# Designing an antibody Fv against ribosomal protein L7A

Our target is the large subunit ribosomal protein L7A from Bacillales.

Here is its sequence: MSYEKVAQANQSIIIGAKQVIKSIKHGDALEVVVAENAERRITDKVLKAANDYDVPITFVESMKKLGEASGIDVGAAAVAINK

And here is the Fv we start from: VH: EVQLVQSGAEVKKPGASVKVSCKASGYTFTSDWMHWVRQAPGQGLEWIGGILSVSGFEYYRRKFQGRVTMTADTSTSTVYMELSSLRSEDTAVYYCARIPLGLLSPSSEFFYWGQGTLVTVSS VL: DVQVTQSPSSLSASVGDRVTITCRSSQSSPGVLSVESVSWYLHKPGKAPQLLIYDTSKRASGVPDRFSGSGSGTDFTLTISSLQPEDFATYYCLQQKTLPLTFGQGTKVEIK

Structure prediction before any mutation:
């Protein structure tokens, strides 16, 4: 499951749209996970960075579940799984 | 009834560009991904890229990065794919397709394919 | 990127036969990408691809009961319980959870 993969990769996780974009641009991100129910204004920049740097994107349904899988007590719009 | 109707066949020379259109009818163009897929003679289906219709945001397969541009015109419910620097290997039938991404795929009524557009690249 | 590999690449069968086609996902590099579901398409020359199965096991509207899908983990299966004359075609699996989308290489089902 995509959420389980995020939970199991927690020591290599970057949380938050701005930090995810930074990780993508530095070449550190193996993949990016984006929540489908997040605001598009927030996630569009992540999608553009991932496209520009050829980073795979996986979609999950819920910010709440993505935040929980990432070990935080709030929702997450985007998470990077780093090398 | 939802339909995706593509522009007609094209014959191009190497080095030229082609722009294929895909018009959606029977529903209002919304926050859906529209994809482009091609099949060269004797080959399988190959995904080229997709565009998120309303925002105009795009994602391309690596091998097409730099040669493909996808755009959307929500006022006419039309998506375009332009492929530049054409080579003979680009000869294929090009399809537009609505293919839902993620887990929110509740029924088959969200899957649609255009009829295909033959692009022939030859000297 | 996630690779999906179909097996077999082709097969010959008779009307009435049970046909099974498999789709297996793998990663081209070490990572955490996964394929949680696939869709299955039927494709004939000169026609658009036709959706048969989505979300691994759900039959598309109007698709006959002889088509079924199953799978878990990295292994997915399309089964045609009793092959009909109109079923001779090429079949593709597609993973659509991760961009880029990836098709299997196809399985051609030919008349024996």
């Amino acid at each position: 499951m995509s959420y389980e993969k995020v939970a199991q990769a927690n020591q290599s996780i970057i949380i938050g749209a701005k930090q995810v974009i930074k990780s993508i641009k530095h070449g550190d991100a193996l993949e990016v996970v984006v929540a489908e129910n997040a605001e598009r204004r927030i996630t569009d920049k992540v999608l553009k960075a991932a496209n520009d740097y050829d980073v795979p994107i996986t979609f999950v349904e819920s910010m709440k579940k993505l935040g929980e899988a990432s070990g935080i007590d709030v929702g997450a719009a985007a998470v990077a799984i780093n090398k | 009834e939802v339909q995706l109707v593509q522009s007609g066949a094209e014959v191009k020379k190497p080095g030229a560009s082609v722009k294929v259109s895909c018009k959606a009818s029977g529903y209002t163009f919304t926050s859906d991904w529209m994809h482009w897929v091609r099949q060269a003679p004797g080959q399988g289906l190959e995904w080229i890229g997709g565009i998120l219709s309303v925002s105009g945001f795009e994602y391309y397969r690596r091998k097409f990065q730099g040669r493909v541009t996808m755009t959307a015109d929500t006022s006419t419910s039309t998506v375009y794919m332009e492929l530049s620097s054409l080579r003979s290997e680009d000869t294929a039938v090009y399809y537009c397709a609505r293919i839902p991404l993620g887990l929110l795929s509740p029924s088959s009524e969200f899957f649609y394919w255009g009829q295909g557009t033959l692009v022939t690249v030859s000297s | 990127d996630v690779q999906v590999t179909q097996s077999p690449s082709s097969l010959s069968a008779s009307v009435g036969d049970r046909v099974t086609i498999t789709c297996r996902s793998s990663q081209s590099s070490p990572g955490v990408l996964s394929v949680e579901s696939v869709s299955w398409y039927l494709h004939k020359p000169g026609k658009a691809p036709q959706l048969l199965i989505y979300d691994t096991s759900k039959r598309a509207s109007g698709v006959p009961d002889r088509f079924s899908g199953s799978g878990s983990g990295t292994d997915f299966t399309l089964t045609i319980s009793s092959l009909q004359p109109e079923d001779f075609a090429t079949y593709y699996c597609l993973q659509q959870k991760t961009l880029p989308l990836t098709f299997g290489q196809g399985t051609k089902v030919e008349i024996k």

Every structure and binding outcome that follows is computed, and none is measured.

## Step 1

We begin with VH Ser107Gly and VL Leu33Asp/Glu36Tyr, numbering each chain sequentially. VH Ser107 has no lasting contact. VL Leu33 rests against target Glu31 and Pro56, with backbone hydrogen bonds to Lys5 and Glu31, while VL Glu36 holds target Met1 and Ser2.

The variant is a poorer predicted binder, so the start remains our working design. No reliable pose emerges. Perhaps the aspartate repels target Glu31, or the tyrosine disrupts the hydrogen bonds to target Ser2.

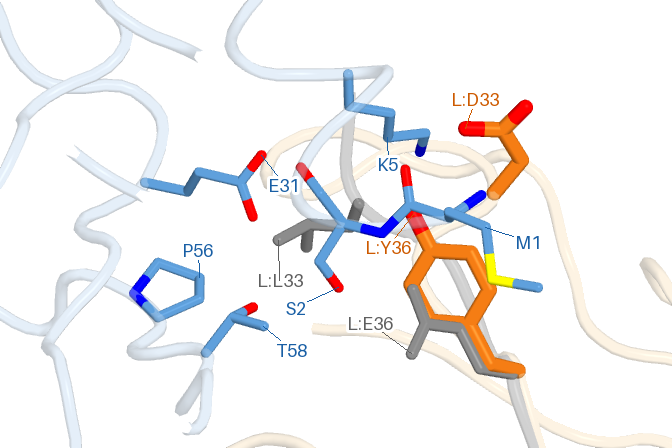
VL Leu33Asp/Glu36Tyr overlaid on the earlier pose, with old side chains gray, new ones orange, and target residues including Ser2, Lys5 and Glu31 blue. Here and below, any dashes link polar atoms that lie close in one sampled model; the discussion ignores those that don't recur across predictions.

## Step 2

Next come VH Phe57Asp/Leu103Lys and VL Pro30Val. VH Phe57 lies against target Asp44 and Lys48, VH Leu103 meets target Glu36 and Glu61, and VL Pro30 grazes target Leu30.

Together these are predicted to be damaging, and the Fv cannot be placed with confidence. One suspect is the acid introduced beside target Asp44.

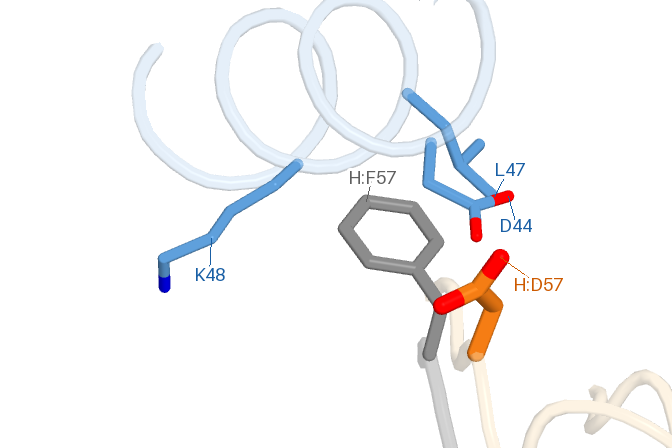
VH Phe57Asp with target Asp44, Leu47 and Lys48.

## Step 3

Now consider VL Ser34Asp, at a CDR-L1 serine that touches target Lys5.

The change is predicted to be tolerated, without gain, so we keep the serine. The aspartate does form a salt bridge with that lysine, but the cost of stripping water from both charges may cancel the attraction.

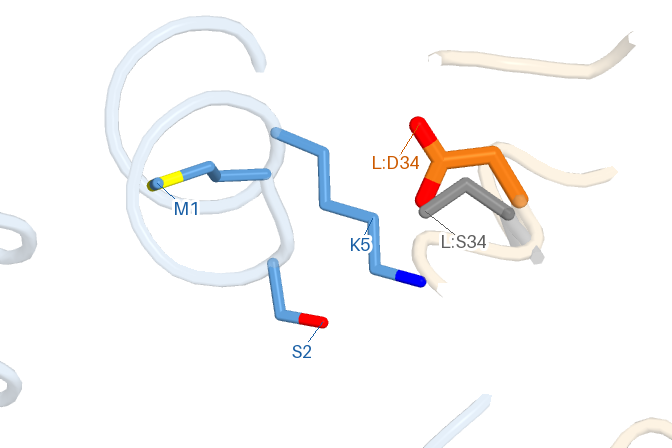
VL Ser34Asp with target Met1, Ser2 and Lys5.

## Step 4

What about VH Tyr59Ser? This CDR-H2 tyrosine sits against target Ala50, Asn51 and Ile57 and hydrogen-bonds to the backbone of Val55.

We get a far poorer predicted binder, with no dependable pose. Serine keeps a hydroxyl, but is probably too short to reach that backbone or fill the space between the target's helix and strand.

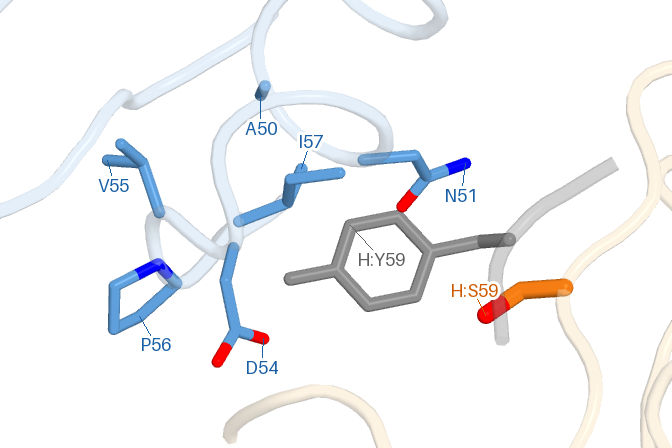
VH Tyr59Ser with target Ala50, Asn51, Val55 and Ile57.

## Step 5

VH Ser55Tyr/Tyr59Arg and VL Gln27Leu replace that same tyrosine and two residues in slight contact: VH Ser55 by target Asp44, and VL Gln27 by target Lys5.

This set is predicted to be severely damaging, and again the pose is uncertain. Arginine has length, but plausibly cannot reproduce the ring's fit. The other changes may contribute too.

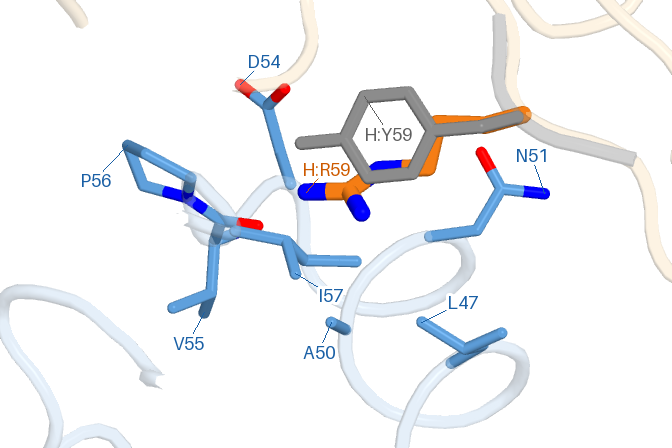
VH Tyr59Arg overlaid on the earlier pose, with target Ala50, Asn51, Val55 and Ile57.

## Step 6

With VH Phe57Val we return to the ring that leans on Asp44 and Lys48 of the target helix.

The result is a far better predicted binder and becomes the working design. Valine contacts target Asp44 and Leu47. VH Trp33 now reaches that leucine too, and VH Gln65 hydrogen-bonds to the backbone of target Asn51. Some packing disappears, including that of VH Leu52 against target Arg40. A compact hydrophobic side chain seems to let the helix settle more snugly against VH.

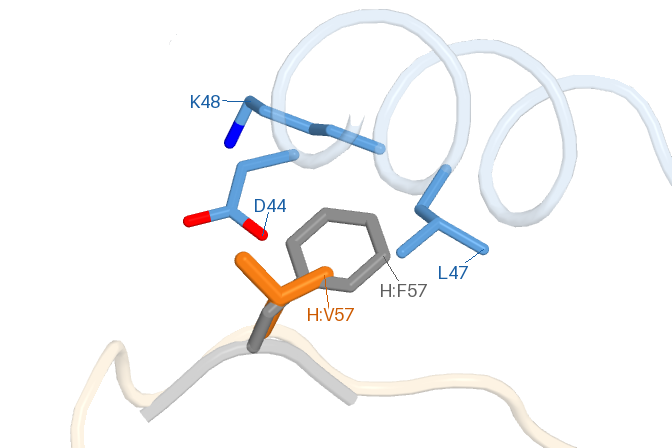
VH Phe57Val with target Asp44, Leu47 and Lys48.

## Step 7

From there we try VH Val57Ile/Leu103Glu and VL Val32Leu. VH Val57 touches target Asp44 and Leu47, the VH Leu103 backbone bonds to target Glu36, and VL Val32 contacts target Glu31 and Ile81.

The trio is predicted to be tolerated but no better, and the working design stands. Isoleucine, also beta-branched, keeps valine's partners. The glutamate retains the backbone bond despite a like charge at target Glu61, and the new leucine meets target Lys5 and Glu31. Preserving most contacts probably explains the tie.

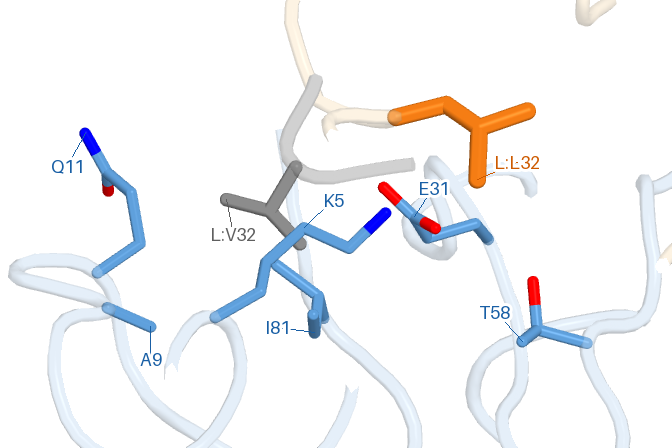
VL Val32Leu with target Lys5, Glu31 and Ile81.

## Step 8

Take VH Val57Leu/Tyr59Ile with VL Leu33Val. Both VH residues sit on the target helix, the tyrosine also bonding to target Val55, while VL Leu33 touches target Glu31 and Pro56.

This is a much poorer predicted binder. VH Leu57 trades target Leu47 for Lys48, echoing the phenylalanine. VH Ile59 touches target Leu47 and Asn51 but lacks the tyrosine's hydrogen bond, and VL Val33 keeps only packing against target Glu31. Losing the tyrosine is a likely cause, though it is not isolated here.

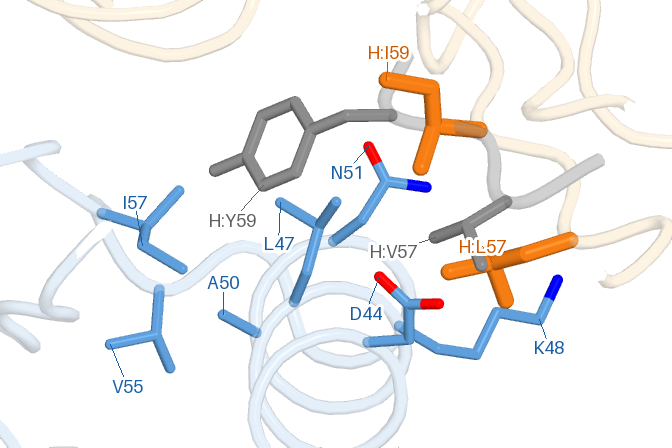
VH Val57Leu/Tyr59Ile with target Asp44, Leu47, Lys48 and Asn51.

## Step 9

VH Val54Asp alters a CDR-H2 residue with no consistent partner on the target.

It is predicted to be tolerated, with no advantage, and we leave it behind. A salt bridge to target Arg40 appears, but as in step 3, an ion pair at the rim may be worth little in water.

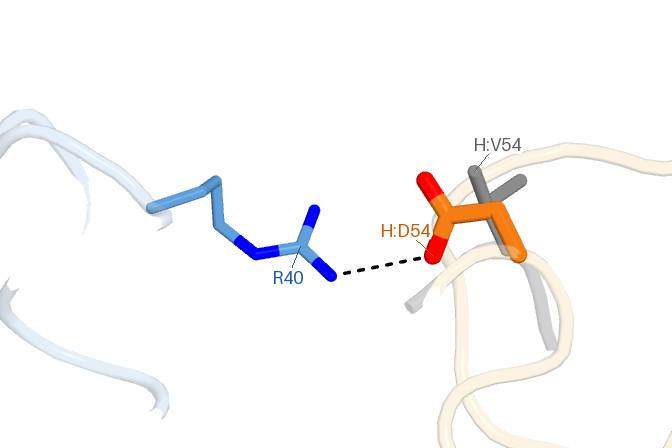
VH Val54Asp with target Arg40.

## Step 10

Here VH Tyr59Ser joins VL Leu33Lys/Lys97Leu. The tyrosine spans target helix and strand, VL Leu33 rests by target Glu31, and VL Lys97 touches target Thr58 while pairing backbones with Phe59.

The combination is predicted to be highly damaging and yields no trustworthy pose. The serine alone was very costly in step 4, so we learn little about the VL changes.

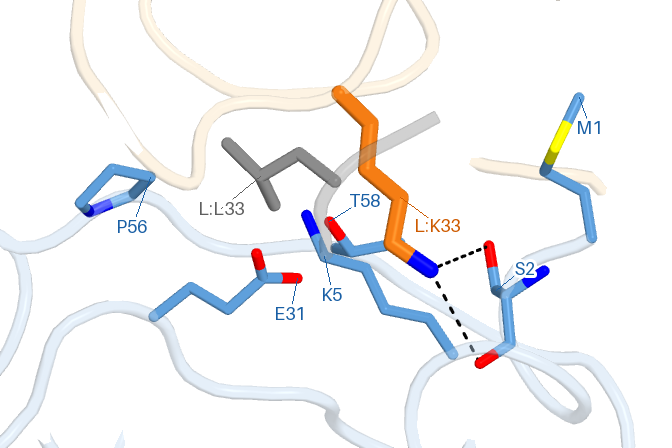
VL Leu33Lys with target Lys5, Glu31 and Pro56.

## Step 11

We turn to VH Ser31Glu/Val54Tyr and VL Thr98Phe. VH Ser31 hydrogen-bonds to target Arg40, VL Thr98 does so to target Thr58, and VH Val54 has no regular contact.

Out comes a far poorer predicted binder. Both hydrogen bonds give way to simple packing, and the new tyrosine finds no stable partner. Bonds from VH to target Glu36, Asp44 and Asn51 also vanish. The bulky phenylalanine may disturb how the Fv sits, though we cannot separate the three changes.

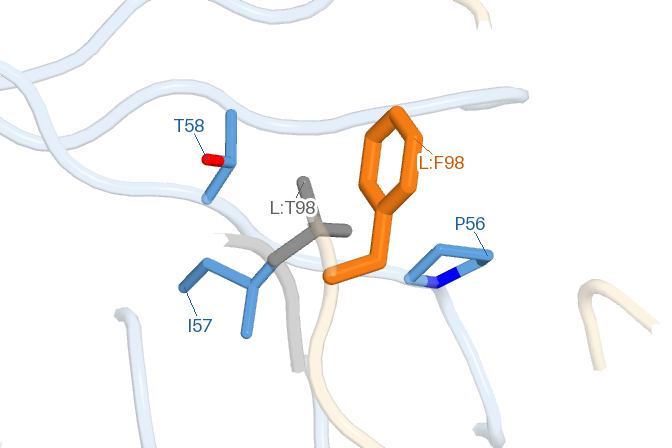
VL Thr98Phe with target Pro56, Ile57 and Thr58.

## Step 12

VL Pro30Leu/Val32Leu/Ser34Gly all fall in CDR-L1. The proline skims target Leu30, the valine contacts target Glu31 and Ile81, and the serine touches target Lys5.

These are predicted to be tolerated, leaving the working design unchanged. VL Leu30 settles against target Leu30 and Glu31, while the other two positions largely let go. Gains may offset losses, or this stretch may contribute little.

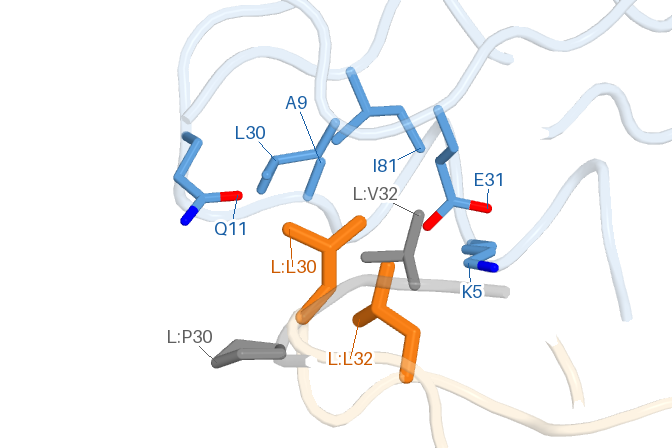
VL Pro30Leu/Val32Leu with target Lys5, Leu30, Glu31 and Ile81.

## Step 13

Now we have VH Leu52Arg/Leu103Asp and VL Val32Ser. VH Leu52 only brushes target Asp44 and Leu47. The backbones of VH Leu103 and VL Val32 bond to target Glu36 and Glu31, respectively.

The set is predicted to be advantageous, and all three enter the working design. VH Arg52 forms a salt bridge with target Asp44, hydrogen-bonds to Thr43, and lies against Leu47 and the like-charged Arg40. The other two positions lose their backbone bonds, and VL Leu33 disengages. Arginine's grip on the helix is the plausible source of the gain, but it is not tested alone.

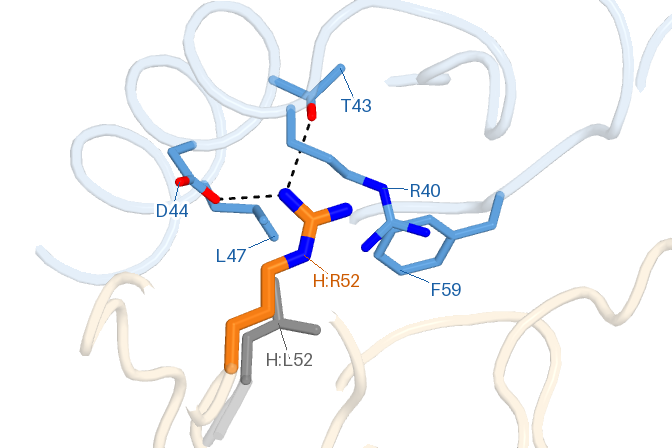
VH Leu52Arg with target Arg40, Thr43, Asp44 and Leu47.

## Step 14

VL Leu33Tyr replaces a leucine that now lacks any persistent contact.

It is neither a better nor a poorer predicted binder, so leucine stays. The ring reaches target Lys5, apparently too peripheral a contact to matter.

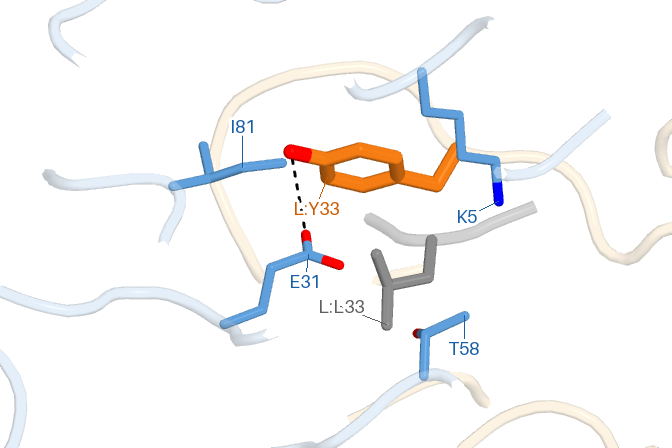
VL Leu33Tyr with target Lys5, Glu31, Thr58 and Ile81.

## Step 15

Consider VH Glu58Pro with VL Pro30Leu/Leu33Asp. VH Glu58 lightly touches target Asn51, and neither VL residue has a steady partner.

The changes are predicted to be strongly damaging. The Fv adopts a different pose, with VH Pro58 grazing target Phe59 and VL Leu30 grazing target Asn37. Lost contacts at these sites hardly explain that, but proline might distort the backbone between VH Val57 and Tyr59.

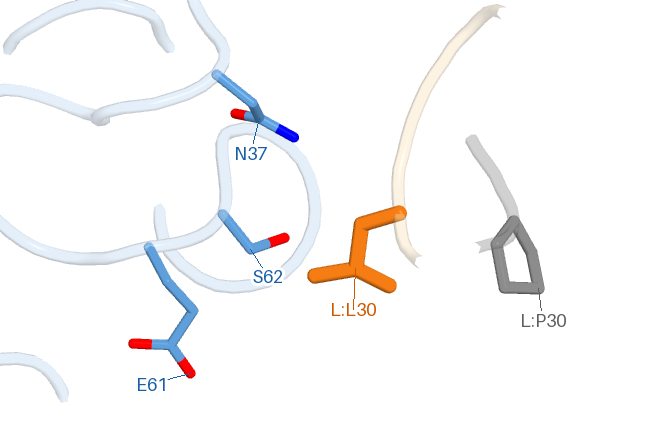
VL Pro30Leu, with the earlier binder overlaid on the new pose, beside target Asn37, Glu61 and Ser62.

## Step 16

Next are VH Ser55Asn/Gly102Lys and VL Leu33Gln. VH Ser55 hydrogen-bonds to target Asp44, VH Gly102 just reaches target Glu36 and Phe59, and VL Leu33 remains unengaged.

The variant is a much poorer predicted binder and is set aside. Asparagine keeps the hydrogen bond, lysine merely skims target Glu61, and glutamine finds no firm contact. Meanwhile VH Arg52 loses target Thr43 and Leu47. Replacing glycine may reshape CDR-H3, or asparagine may crowd the arginine; the contacts do not decide it.

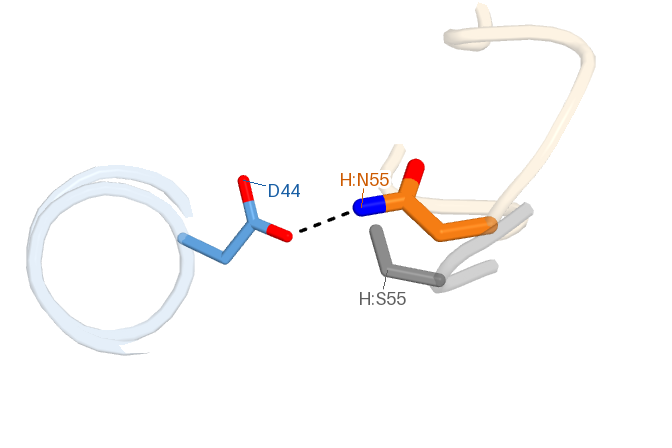
VH Ser55Asn with target Asp44.

## What this target wants

The best design carries VH Leu52Arg/Phe57Val/Leu103Asp and VL Val32Ser, and is a far better predicted binder than the start, with a confidently modelled interface.

Its sequence is: VH: EVQLVQSGAEVKKPGASVKVSCKASGYTFTSDWMHWVRQAPGQGLEWIGGIRSVSGVEYYRRKFQGRVTMTADTSTSTVYMELSSLRSEDTAVYYCARIPLGDLSPSSEFFYWGQGTLVTVSS VL: DVQVTQSPSSLSASVGDRVTITCRSSQSSPGSLSVESVSWYLHKPGKAPQLLIYDTSKRASGVPDRFSGSGSGTDFTLTISSLQPEDFATYYCLQQKTLPLTFGQGTKVEIK

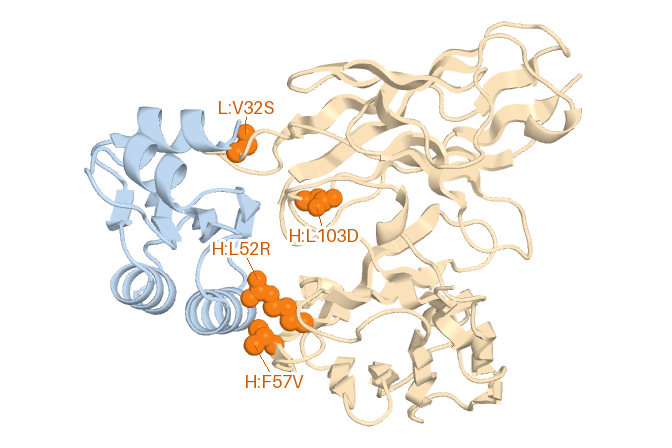
The whole final complex, with the target pale blue, the binder pale orange and side chains that differ from the start as orange spheres.

So what do the predictions favor? First, a close fit of CDR-H2 to the target helix from Arg40 to Asn51. The clearest evidence supports tyrosine at VH 59, supplying a ring and a hydroxyl, and a compact, beta-branched hydrophobe at VH 57, joining VH Trp33 on target Leu47. Less certainly, they favor arginine at VH 52 and serine at VH 55, both engaging target Asp44. Nearby, VH Arg62 pairs with target Asp54.

Second, the favored models keep CDR-L3 along the target strand. The backbones of VL Lys97 and Leu99 bond to target Phe59 and Ile57, the small polar VL Thr98 bonds to target Thr58, and hydrophobic VH Leu101 covers target Phe59. VL Glu36 holds the target's amino terminus, while VL positions 30 and 32 to 34 accept some variety.

The predictions argue against replacing VH Tyr59 or putting a large ring at VH 57. On evidence from combined changes only, they also discourage aspartate at VH 57, proline at VH 58, and bulk at VH 102 or VL 98. Extra salt bridges at the rim bring no predicted gain; the fit against the helix appears to matter more.